The target was a bacterial MmcQ/YjbR family DNA-binding protein.

Target sequence: MTTHDDVRRICSRLPGAVEGVDRFGFSVEVKGKFKGFLWTWAERIDPKKARVVNDSVLAIIVPGLAAKDAINQSDPDKYIIDPHYNGFPAVLVRLDAVDPEELEDLIVEAWRCKAPPALVKQYDTSTQ

Starting nanobody binder, numbered sequentially along the chain: QVQLQESGGGLVQPGGSLRLSCAASGLDIDEYSASWYRQAPGKERELVATTTPFGGLSQYADSVKGRFTISRDNAKNTVSLQMNSLKPEDTAVYYCNLDLDTPGRDEDYWGQGTQVTVSS

Structure prediction before any mutation:
């Protein structure tokens, strides 16, 4: 349903968002520091081997563990639960199951979590 | 107690290579953003390379792109910086940084630094 190009389109509108170099994901640049807010999920397929990147699932930062729990419970077909992420405020969203509007909302909120307050205020003012 | 121990610095000729390593104890590096910074005499500390939690993606300063590679080794709980095609302007003290910026957990750890000298 959604693709990495959809993510690039959404992020192109977010001040300070930059694509990563090694694998797919986005960070916001804050005073010479990069803060990641979404990236591809690495899946444990074989417990004896390293995790393997799954390009169809994104880890996306959320505002806290309460938000994580609410989102995960909203639709178990869209969101993967990985115990490796327990206690970490991110959701693991299936790109082939999430709708474009929900994906955009998730990404913008993830960016808000990491972007400097001045950029967030600027963005919110320009979109009103 | 959290400790970061850097190694691998030294003296090298221009065009040479070094591999810096940062071993962490007292925490699992996988949840942290891991970065290398450097500071030359009389200059501000600057970011060289960073990688996201869970090994998601990396970013580099423009001055080192294509020459330096940041990587993690979760089995050894270490972060490394492979530095190739070294130049005199890469001379600096290099610092390892682990940063966790999540609600309720704001943790920031630094190593003591390792000197890299590229003599012309």
């Amino acid at each position: 349903m959604t693709t990495h190009d959809d993510v690039r389109r959404i992020c192109s509108r977010l001040p300070g968002a930059v694509e990563g170099v090694d694998r797919f994901g986005f960070s916001v640049e804050v005073k010479g520091k990069f803060k990641g807010f979404l990236w591809t999920w690495a899946e444990r397929i074989d417990p004896k081997k390293a995790r393997v990147v799954n390009d169809s699932v994104l880890a996306i930062i959320v505002p806290g563990l309460a938000a994580k729990d609410a989102i995960n419970q909203s639709d178990p077909d869209k969101y993967i639960i990985d115990p490796h992420y327990n206690g970490f405020p991110a959701v693991l969203v299936r790109l082939d199951a999430v709708d474009p509007e929900e994906l955009e909302d998730l990404i913008v909120e993830a960016w808000r979590c990491k972007a400097p307050p001045a950029l967030v205020k600027q963005y919110d003012t320009s979109t009103q | 107690q959290v400790q970061l121990q850097e190694s691998g610095g030294g003296l090298v000729q221009p065009g040479g290579s070094l591999r810096l390593s940062c071993a962490a104890s007292g925490l699992d590096i996988d949840e942290y953003s891991a970065s290398w910074y450097r500071q030359a005499p009389g200059k501000e500390r600057e970011l060289v390379a960073t990688t996201t939690p869970f090994g998601g993606l990396s970013q580099y300063a423009d001055s080192v792109k294509g020459r330096f590679t940041i990587s993690r080794d979760n089995a050894k709980n270490t972060v490394s910086l492979q530095m190739n095609s070294l130049k005199p302007e890469d001379t600096a003290v290099y610092y390892c940084n682990l940063d966790l910026d999540t609600p309720g957990r704001d943790e920031d750890y630094w190593g003591q630094g390792t000197q890299v000298t590229v003599s012309s």

All structures and binding effects described here were predicted by computation, and none was measured experimentally.

## Mutant 1

The binder was changed from L to F at position 57 (CDR2) and D to S at position 99 (CDR3). L57 had rested on target G20, G25, F26 and W39, while D99 had formed a salt bridge with target K33. By the model, this mutant was more likely to bind than the starting design, and it became the baseline. F57 also reached target R23 and S27, whereas S99 made no lasting contact. The broad ring probably covered this glycine-containing surface better, although the swaps were not tested separately.

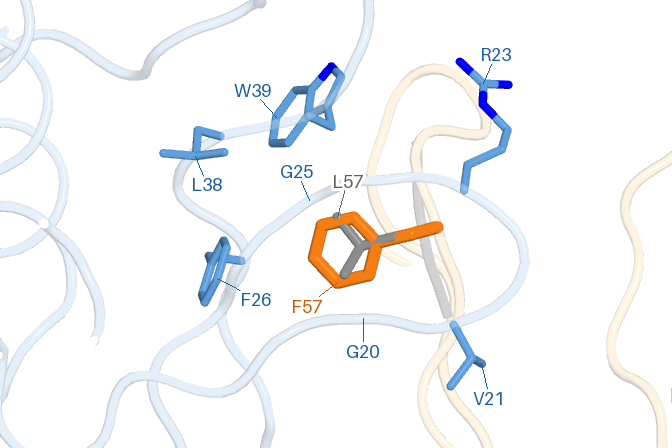
L to F at binder position 57 near target G20, R23, G25, F26 and W39, with the old side chain gray, the new one orange and target residues blue. In every panel, a dashed line is a polar contact in that particular model; the description keeps to bonds found in a majority of the models.

## Mutant 2

The swaps were E to P at position 31 (CDR1) and L to I at position 100 (CDR3). E31 had grazed target F88, and L100 had packed against it. Binding was predicted to be more likely, so both swaps entered the baseline. P31 still only grazed F88 and I100 had no persistent contact, leaving the gain unexplained by the contacts.

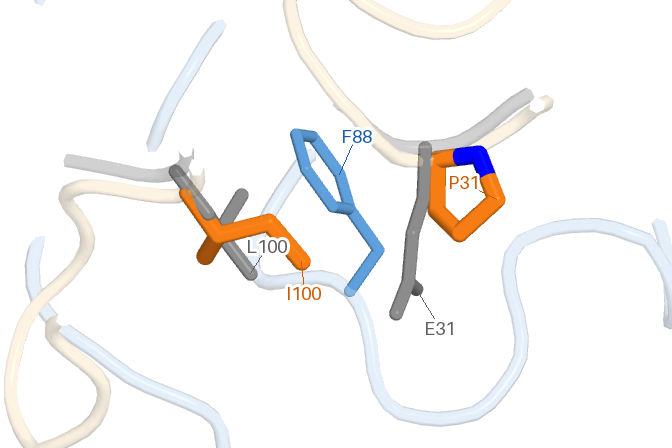
E to P at binder position 31 and L to I at position 100, with target F88.

## Mutant 3

Two CDR2 swaps were combined: G to S at position 55 and F to I at position 57. G55 had hydrogen-bonded through its backbone to target R23, and F57 had covered the patch around target G25. The model rated the mutant less likely to bind, and the baseline stood. S55 added packing on target W39 and hydrogen bonds to the backbone of T40 and A42, but I57 lost target G20 and S27. The ring's coverage may have mattered more than the added bonds.

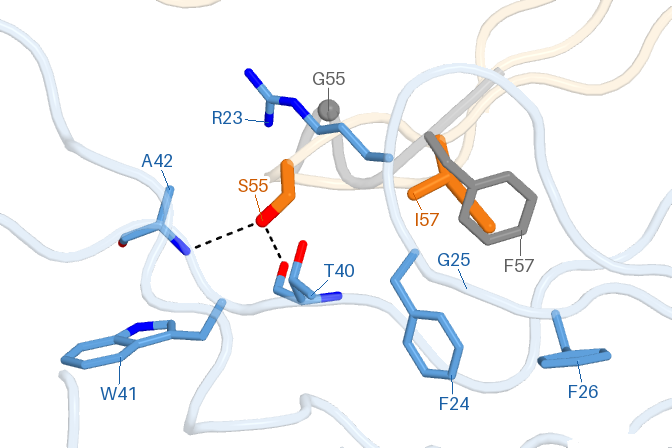
G to S at binder position 55 and F to I at position 57, with target R23, G25, F26, T40 and A42.

## Mutant 4

This mutant carried T to P at position 50 (CDR2) and F to L at position 57. T50 had lain against target F34, and F57 had spanned target G20 to W39 across the sheet. It was far less likely to bind, by the model, and was discarded. P50 still met F34, but L57 lost target G20, R23 and S27, and binder S58 lost its hydrogen bonds to target D22. Reduced coverage, backbone strain from proline, or both could have been responsible.

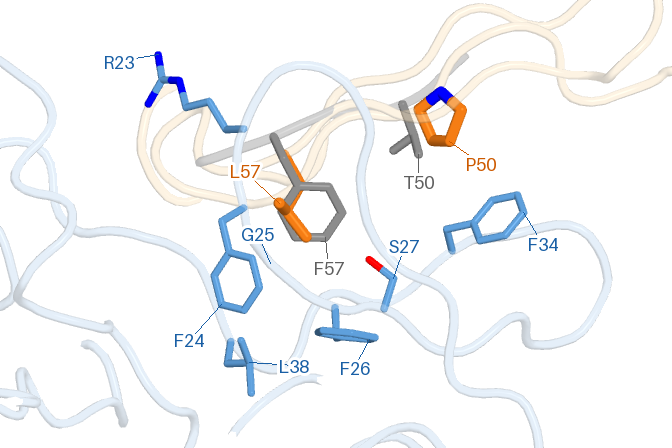
T to P at binder position 50 and F to L at position 57, with target R23, G25, F26, S27 and F34.

## Mutant 5

The swaps were F to G at position 54 (CDR2), F to P at position 57 and D to S at position 101 (CDR3). F54 had packed against target H84, Y85 and F88, and F57 against the G25 patch. D101 had formed a salt bridge with target K35 and a backbone hydrogen bond to target K114. Predicted binding became much less likely, and the baseline was kept. No reliable pose emerged, plausibly because two rings and a charge pair were removed at once.

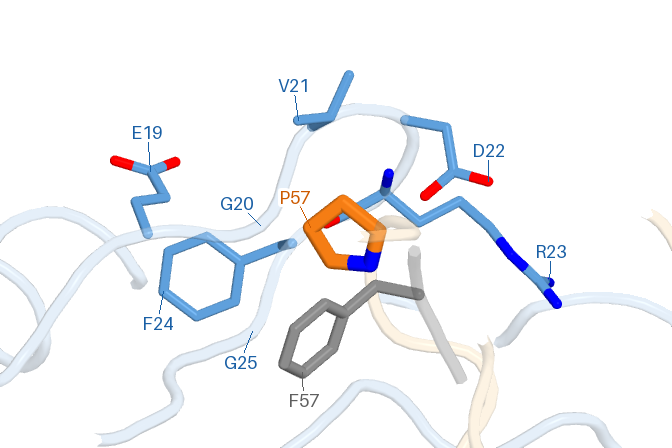
F to P at binder position 57, overlaid on the baseline pose near target G20, V21, R23 and G25.

## Mutant 6

Here the binder received T to D at position 52 (CDR2) and I to K at position 100. T52 had leaned on target W39, while I100 had no regular partner. The model judged binding far less likely, and neither swap was retained. D52 only brushed target G36 and W39, and K100 found no steady partner. A carboxylate was probably costly to bury beside tryptophan, and a new salt bridge between binder D108 and target K33 did not compensate.

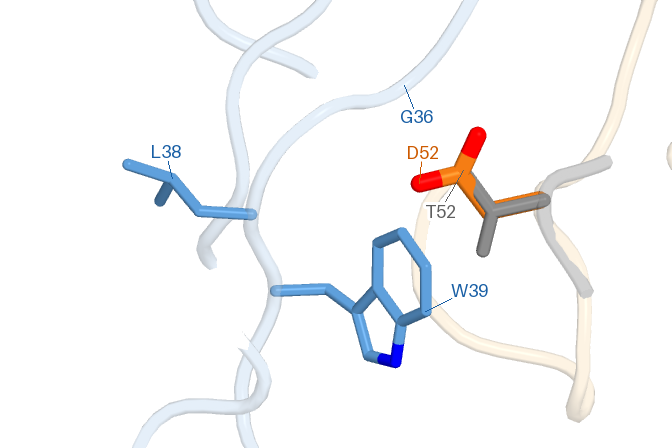
T to D at binder position 52, with target G36, L38 and W39.

## Mutant 7

G to L at position 56 (CDR2) was paired with R to Y at position 105 (CDR3). G56 had lightly touched target R23 and W39, and R105 had skimmed target G87. The result was much less likely to bind in the model, leaving the baseline unchanged. L56 packed on target R23 and G25, and Y105 on target L65, but the pose shifted, pulling binder L47 and T50 off target F34. A side chain at position 56 may not have fitted the original arrangement.

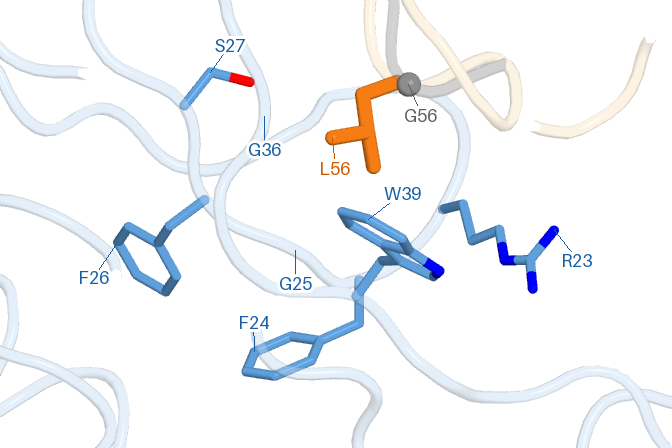
G to L at binder position 56, with the old binder overlaid on the new pose near target R23, G25 and W39.

## Mutant 8

The swaps were P to G at position 53 (CDR2) and G to A at position 56. P53 had sat against target W39 and F88, with G56 just reaching target R23 and W39. The predicted likelihood of binding fell sharply, and the mutant was dropped. A56 packed on W39 and bonded through its backbone to R23, but G53 scarcely met W39 and binder T52 lost it. Removing proline probably cost both nonpolar surface and loop rigidity.

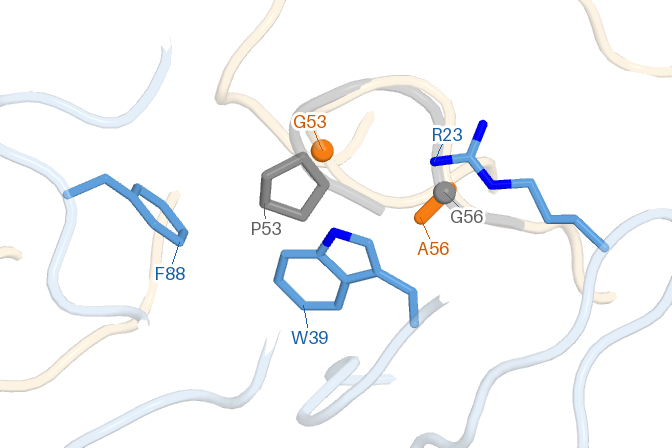
P to G at binder position 53 and G to A at position 56, with target R23, W39 and F88.

## Mutant 9

This mutant combined F to L at position 57, S to T at position 58 (CDR2) and D to N at position 101. F57 had covered the target's G25 patch, S58 had hydrogen-bonded to target V21 and D22, and D101 had engaged target K35 and K114. By the model it was far less likely to bind, so the baseline remained. T58 still bonded to both partners, but L57 covered less and neutral N101 kept only the K114 bond. The lost ring and salt bridge were the likelier causes.

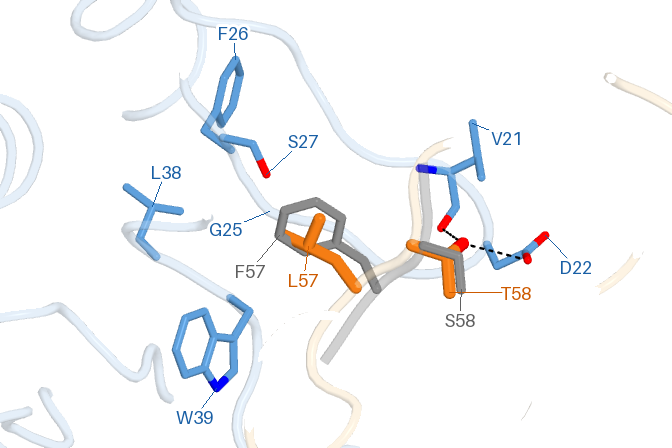
F to L at binder position 57 and S to T at position 58, with target V21, D22, G25, F26 and W39.

## Mutant 10

The binder was changed from D to G at position 30 (CDR1) and F to Y at position 54. D30 had hydrogen-bonded to and packed against target H84, and F54 had contacted target H84, Y85 and F88. Binding became much less likely in the prediction, and both swaps were set aside. Y54 preserved the packing and added a hydrogen bond to the H84 backbone, whereas G30 had no stable contact. This pointed to the loss of D30, without excluding a cost from the tyrosine hydroxyl.

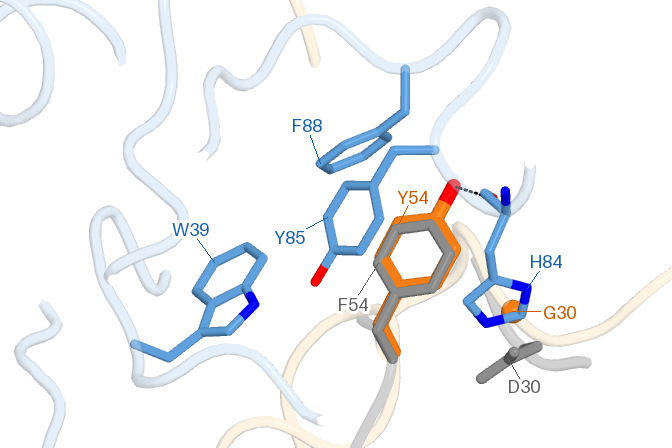
D to G at binder position 30 and F to Y at position 54, with target H84, Y85 and F88.

## Mutant 11

The swaps were F to R at position 57 and Q to T at position 59 (CDR2). F57 had lain over the target's G25 patch, while Q59 had bonded to the backbone of target E19 and packed on target F34. The model found this mutant far less likely to bind, and it was not kept. Its placement was uncertain. Arginine may have been unwelcome near target R23, and threonine may have been too short to reach E19.

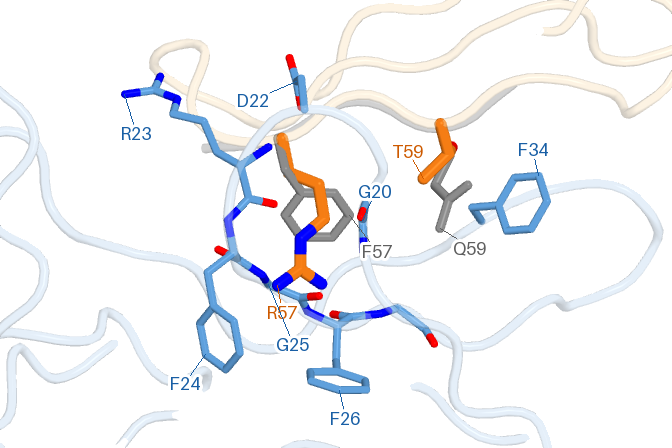
F to R at binder position 57 and Q to T at position 59, overlaid on the baseline pose near target R23, G25, S27 and F34.

## Mutant 12

P to V at position 53 accompanied D to T at position 101. P53 had contacted target W39 and F88, and D101 target K35 and K114. The mutant was less likely to bind, by the model, and the baseline held. V53 retained both aromatic partners, but binder T52 lost W39, and T101 kept the K114 bond without the K35 salt bridge. Valine seemed a partial substitute for proline, and the missing charge probably contributed.

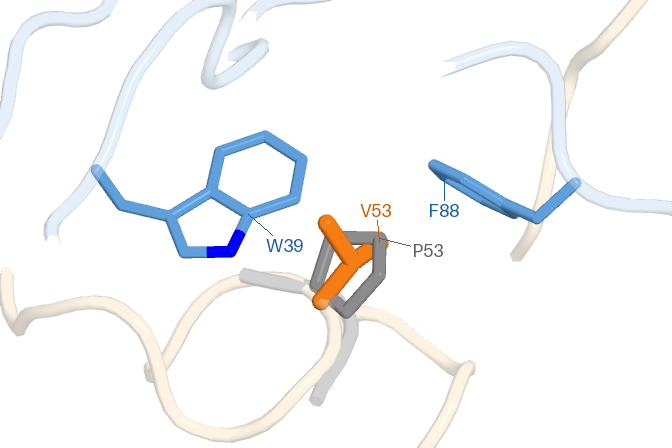
P to V at binder position 53, with target W39 and F88.

## Mutant 13

The swaps were T to D at position 52, F to L at position 57 and S to T at position 58. The original residues had met target W39, the G25 patch, and V21 and D22, respectively. Modelled binding was far less likely, and the baseline was retained. No dependable pose was obtained. Each swap had appeared in an earlier unfavorable mutant, and charge beside W39 may have compounded the loss of the ring.

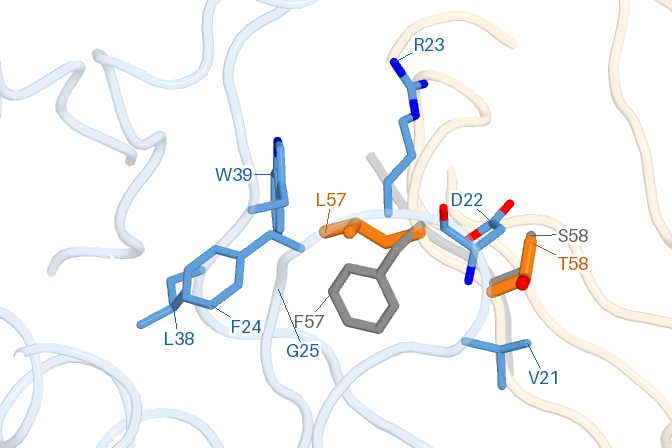
F to L at binder position 57 and S to T at position 58, overlaid on the baseline pose near target V21, D22, G25 and W39.

## Mutant 14

This mutant carried P to R at position 53 and G to W at position 56. P53 had packed against target W39 and F88, while G56 had made glancing contact with target R23 and W39. The model considered it much less likely to bind, and it was abandoned. The binder could not be placed with confidence, perhaps because two bulky side chains crowded the CDR2 loop.

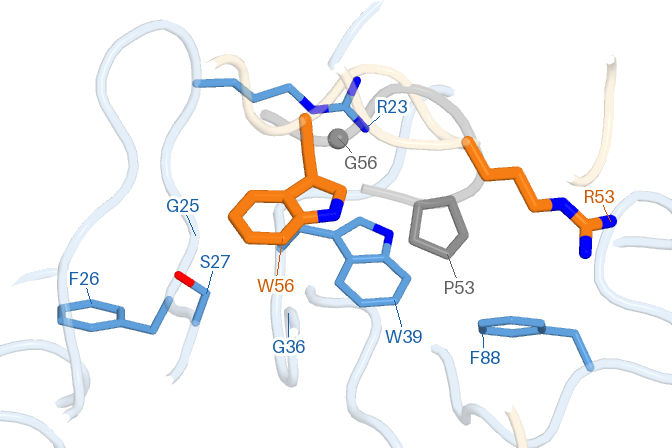
P to R at binder position 53 and G to W at position 56, with target R23, W39 and F88.

## Mutant 15

D to G at position 30 was combined with G to A at position 56. D30 had held target H84, and G56 had brushed target R23 and W39. The predicted chance of binding dropped steeply, so neither swap was carried forward. G30 again lacked a steady partner. A56 contacted R23 and W39, but binder T52 lost W39 and binder G55 lost its bond to R23. Even a methyl group may have displaced its neighbors, though the loss of D30 could also explain the decline.

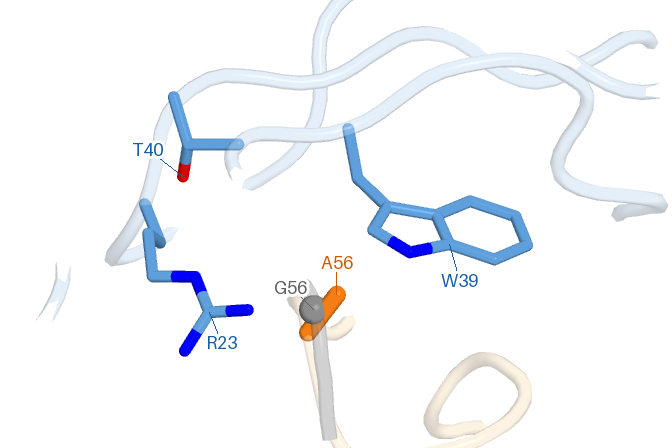
G to A at binder position 56, with target R23, W39 and T40.

## Mutant 16

The swaps were T to S at position 52 and, in CDR3, P to S at position 103 and G to T at position 104. T52 had rested on target W39 and P103 on target P63, while G104 had no consistent contact. By the model, the mutant was more likely to bind, and it became the baseline. S52 kept W39, S103 hydrogen-bonded to the P63 backbone, and T104 packed on target L65. Binder F54, F57 and Q59 also gained target W39, G36 and S27, respectively, though S58 lost a backbone bond to target D22. Both loops may have seated better, but no swap could be credited alone.

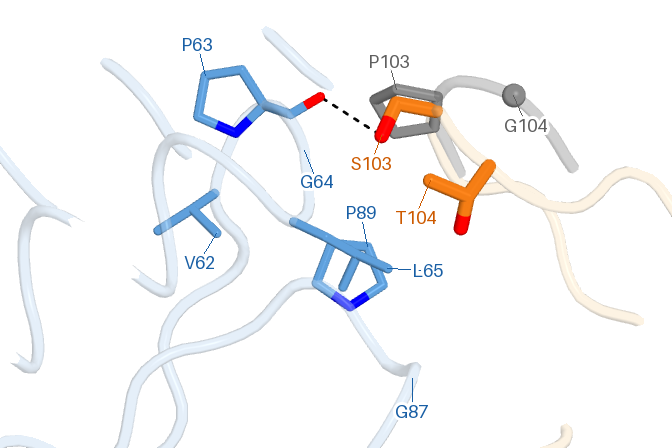
P to S at binder position 103 and G to T at position 104, with target P63, G64 and L65.

## Mutant 17

The swaps were F to L at position 57, Q to P at position 59 and S to L at position 103. F57 had covered the target's G25 patch, Q59 had contacted target E19, S27 and F34, and S103 had bonded to target P63. Binding was predicted to be far less likely, and the baseline stayed. No trustworthy pose was found. The swaps removed a ring and two hydrogen-bonding side chains, and proline may have distorted the binder's strand.

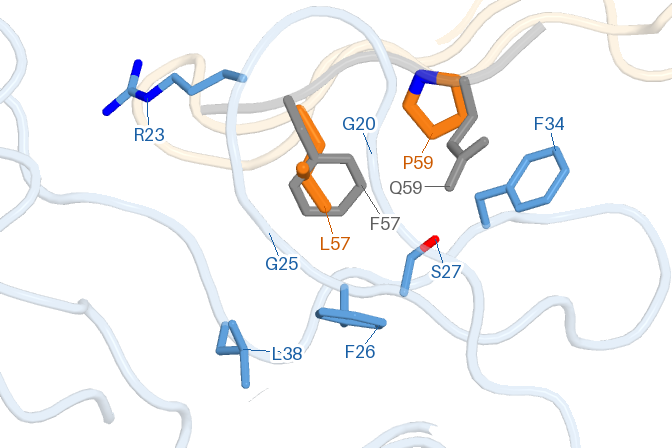
F to L at binder position 57 and Q to P at position 59, with target G20, G25, S27 and F34.

## Final design and target preferences

The best design was mutant 16, which combined the swaps of mutants 1, 2 and 16. It had a confidently modelled interface and was predicted to be far more likely to bind than the starting design.

Final sequence: QVQLQESGGGLVQPGGSLRLSCAASGLDIDPYSASWYRQAPGKERELVATTSPFGGFSQYADSVKGRFTISRDNAKNTVSLQMNSLKPEDTAVYYCNLSIDTSTRDEDYWGQGTQVTVSS

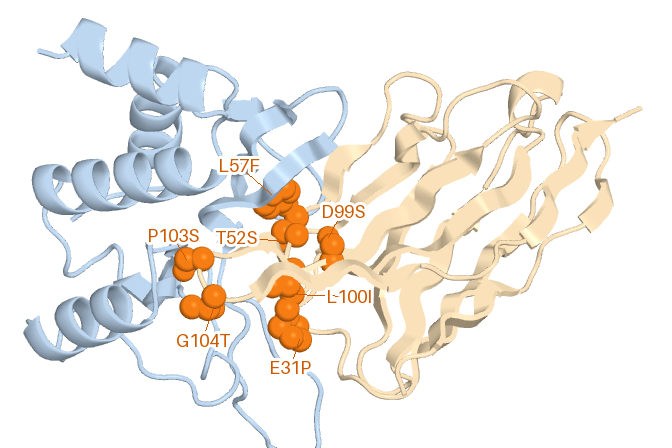
The final complex, with the target pale blue, the binder pale orange and side chains that differ from the start as orange spheres.

The predictions favored an interface carried by CDR2, although every swap was tested alongside others. Binder F57 supplied a broad ring over target G20, R23, G25, F26, S27, G36 and W39, and every mutant that replaced it fared worse. Target W39, H84, Y85 and F88 were best served by a small neutral residue at binder position 52, proline at 53 and phenylalanine at 54. Glycine was preferred at 56 and retained at 55, both bonding through the backbone to target R23, while binder L47 and T50 covered target F34.

Around this core, the predictions favored polar partners: binder D30 for target H84, S58 for V21 and D22, Q59 for E19 and S27, and negatively charged D101 for K35. Small hydroxyl-bearing residues at binder positions 103 and 104 suited target P63 and L65, whereas the salt bridge to target K33 appeared dispensable. Changes to avoid, by the model, included charge at binder positions 52, 53 or 57, any of the tested side chains at 56, proline at 50, 57 or 59, and loss of the aspartates at 30 and 101.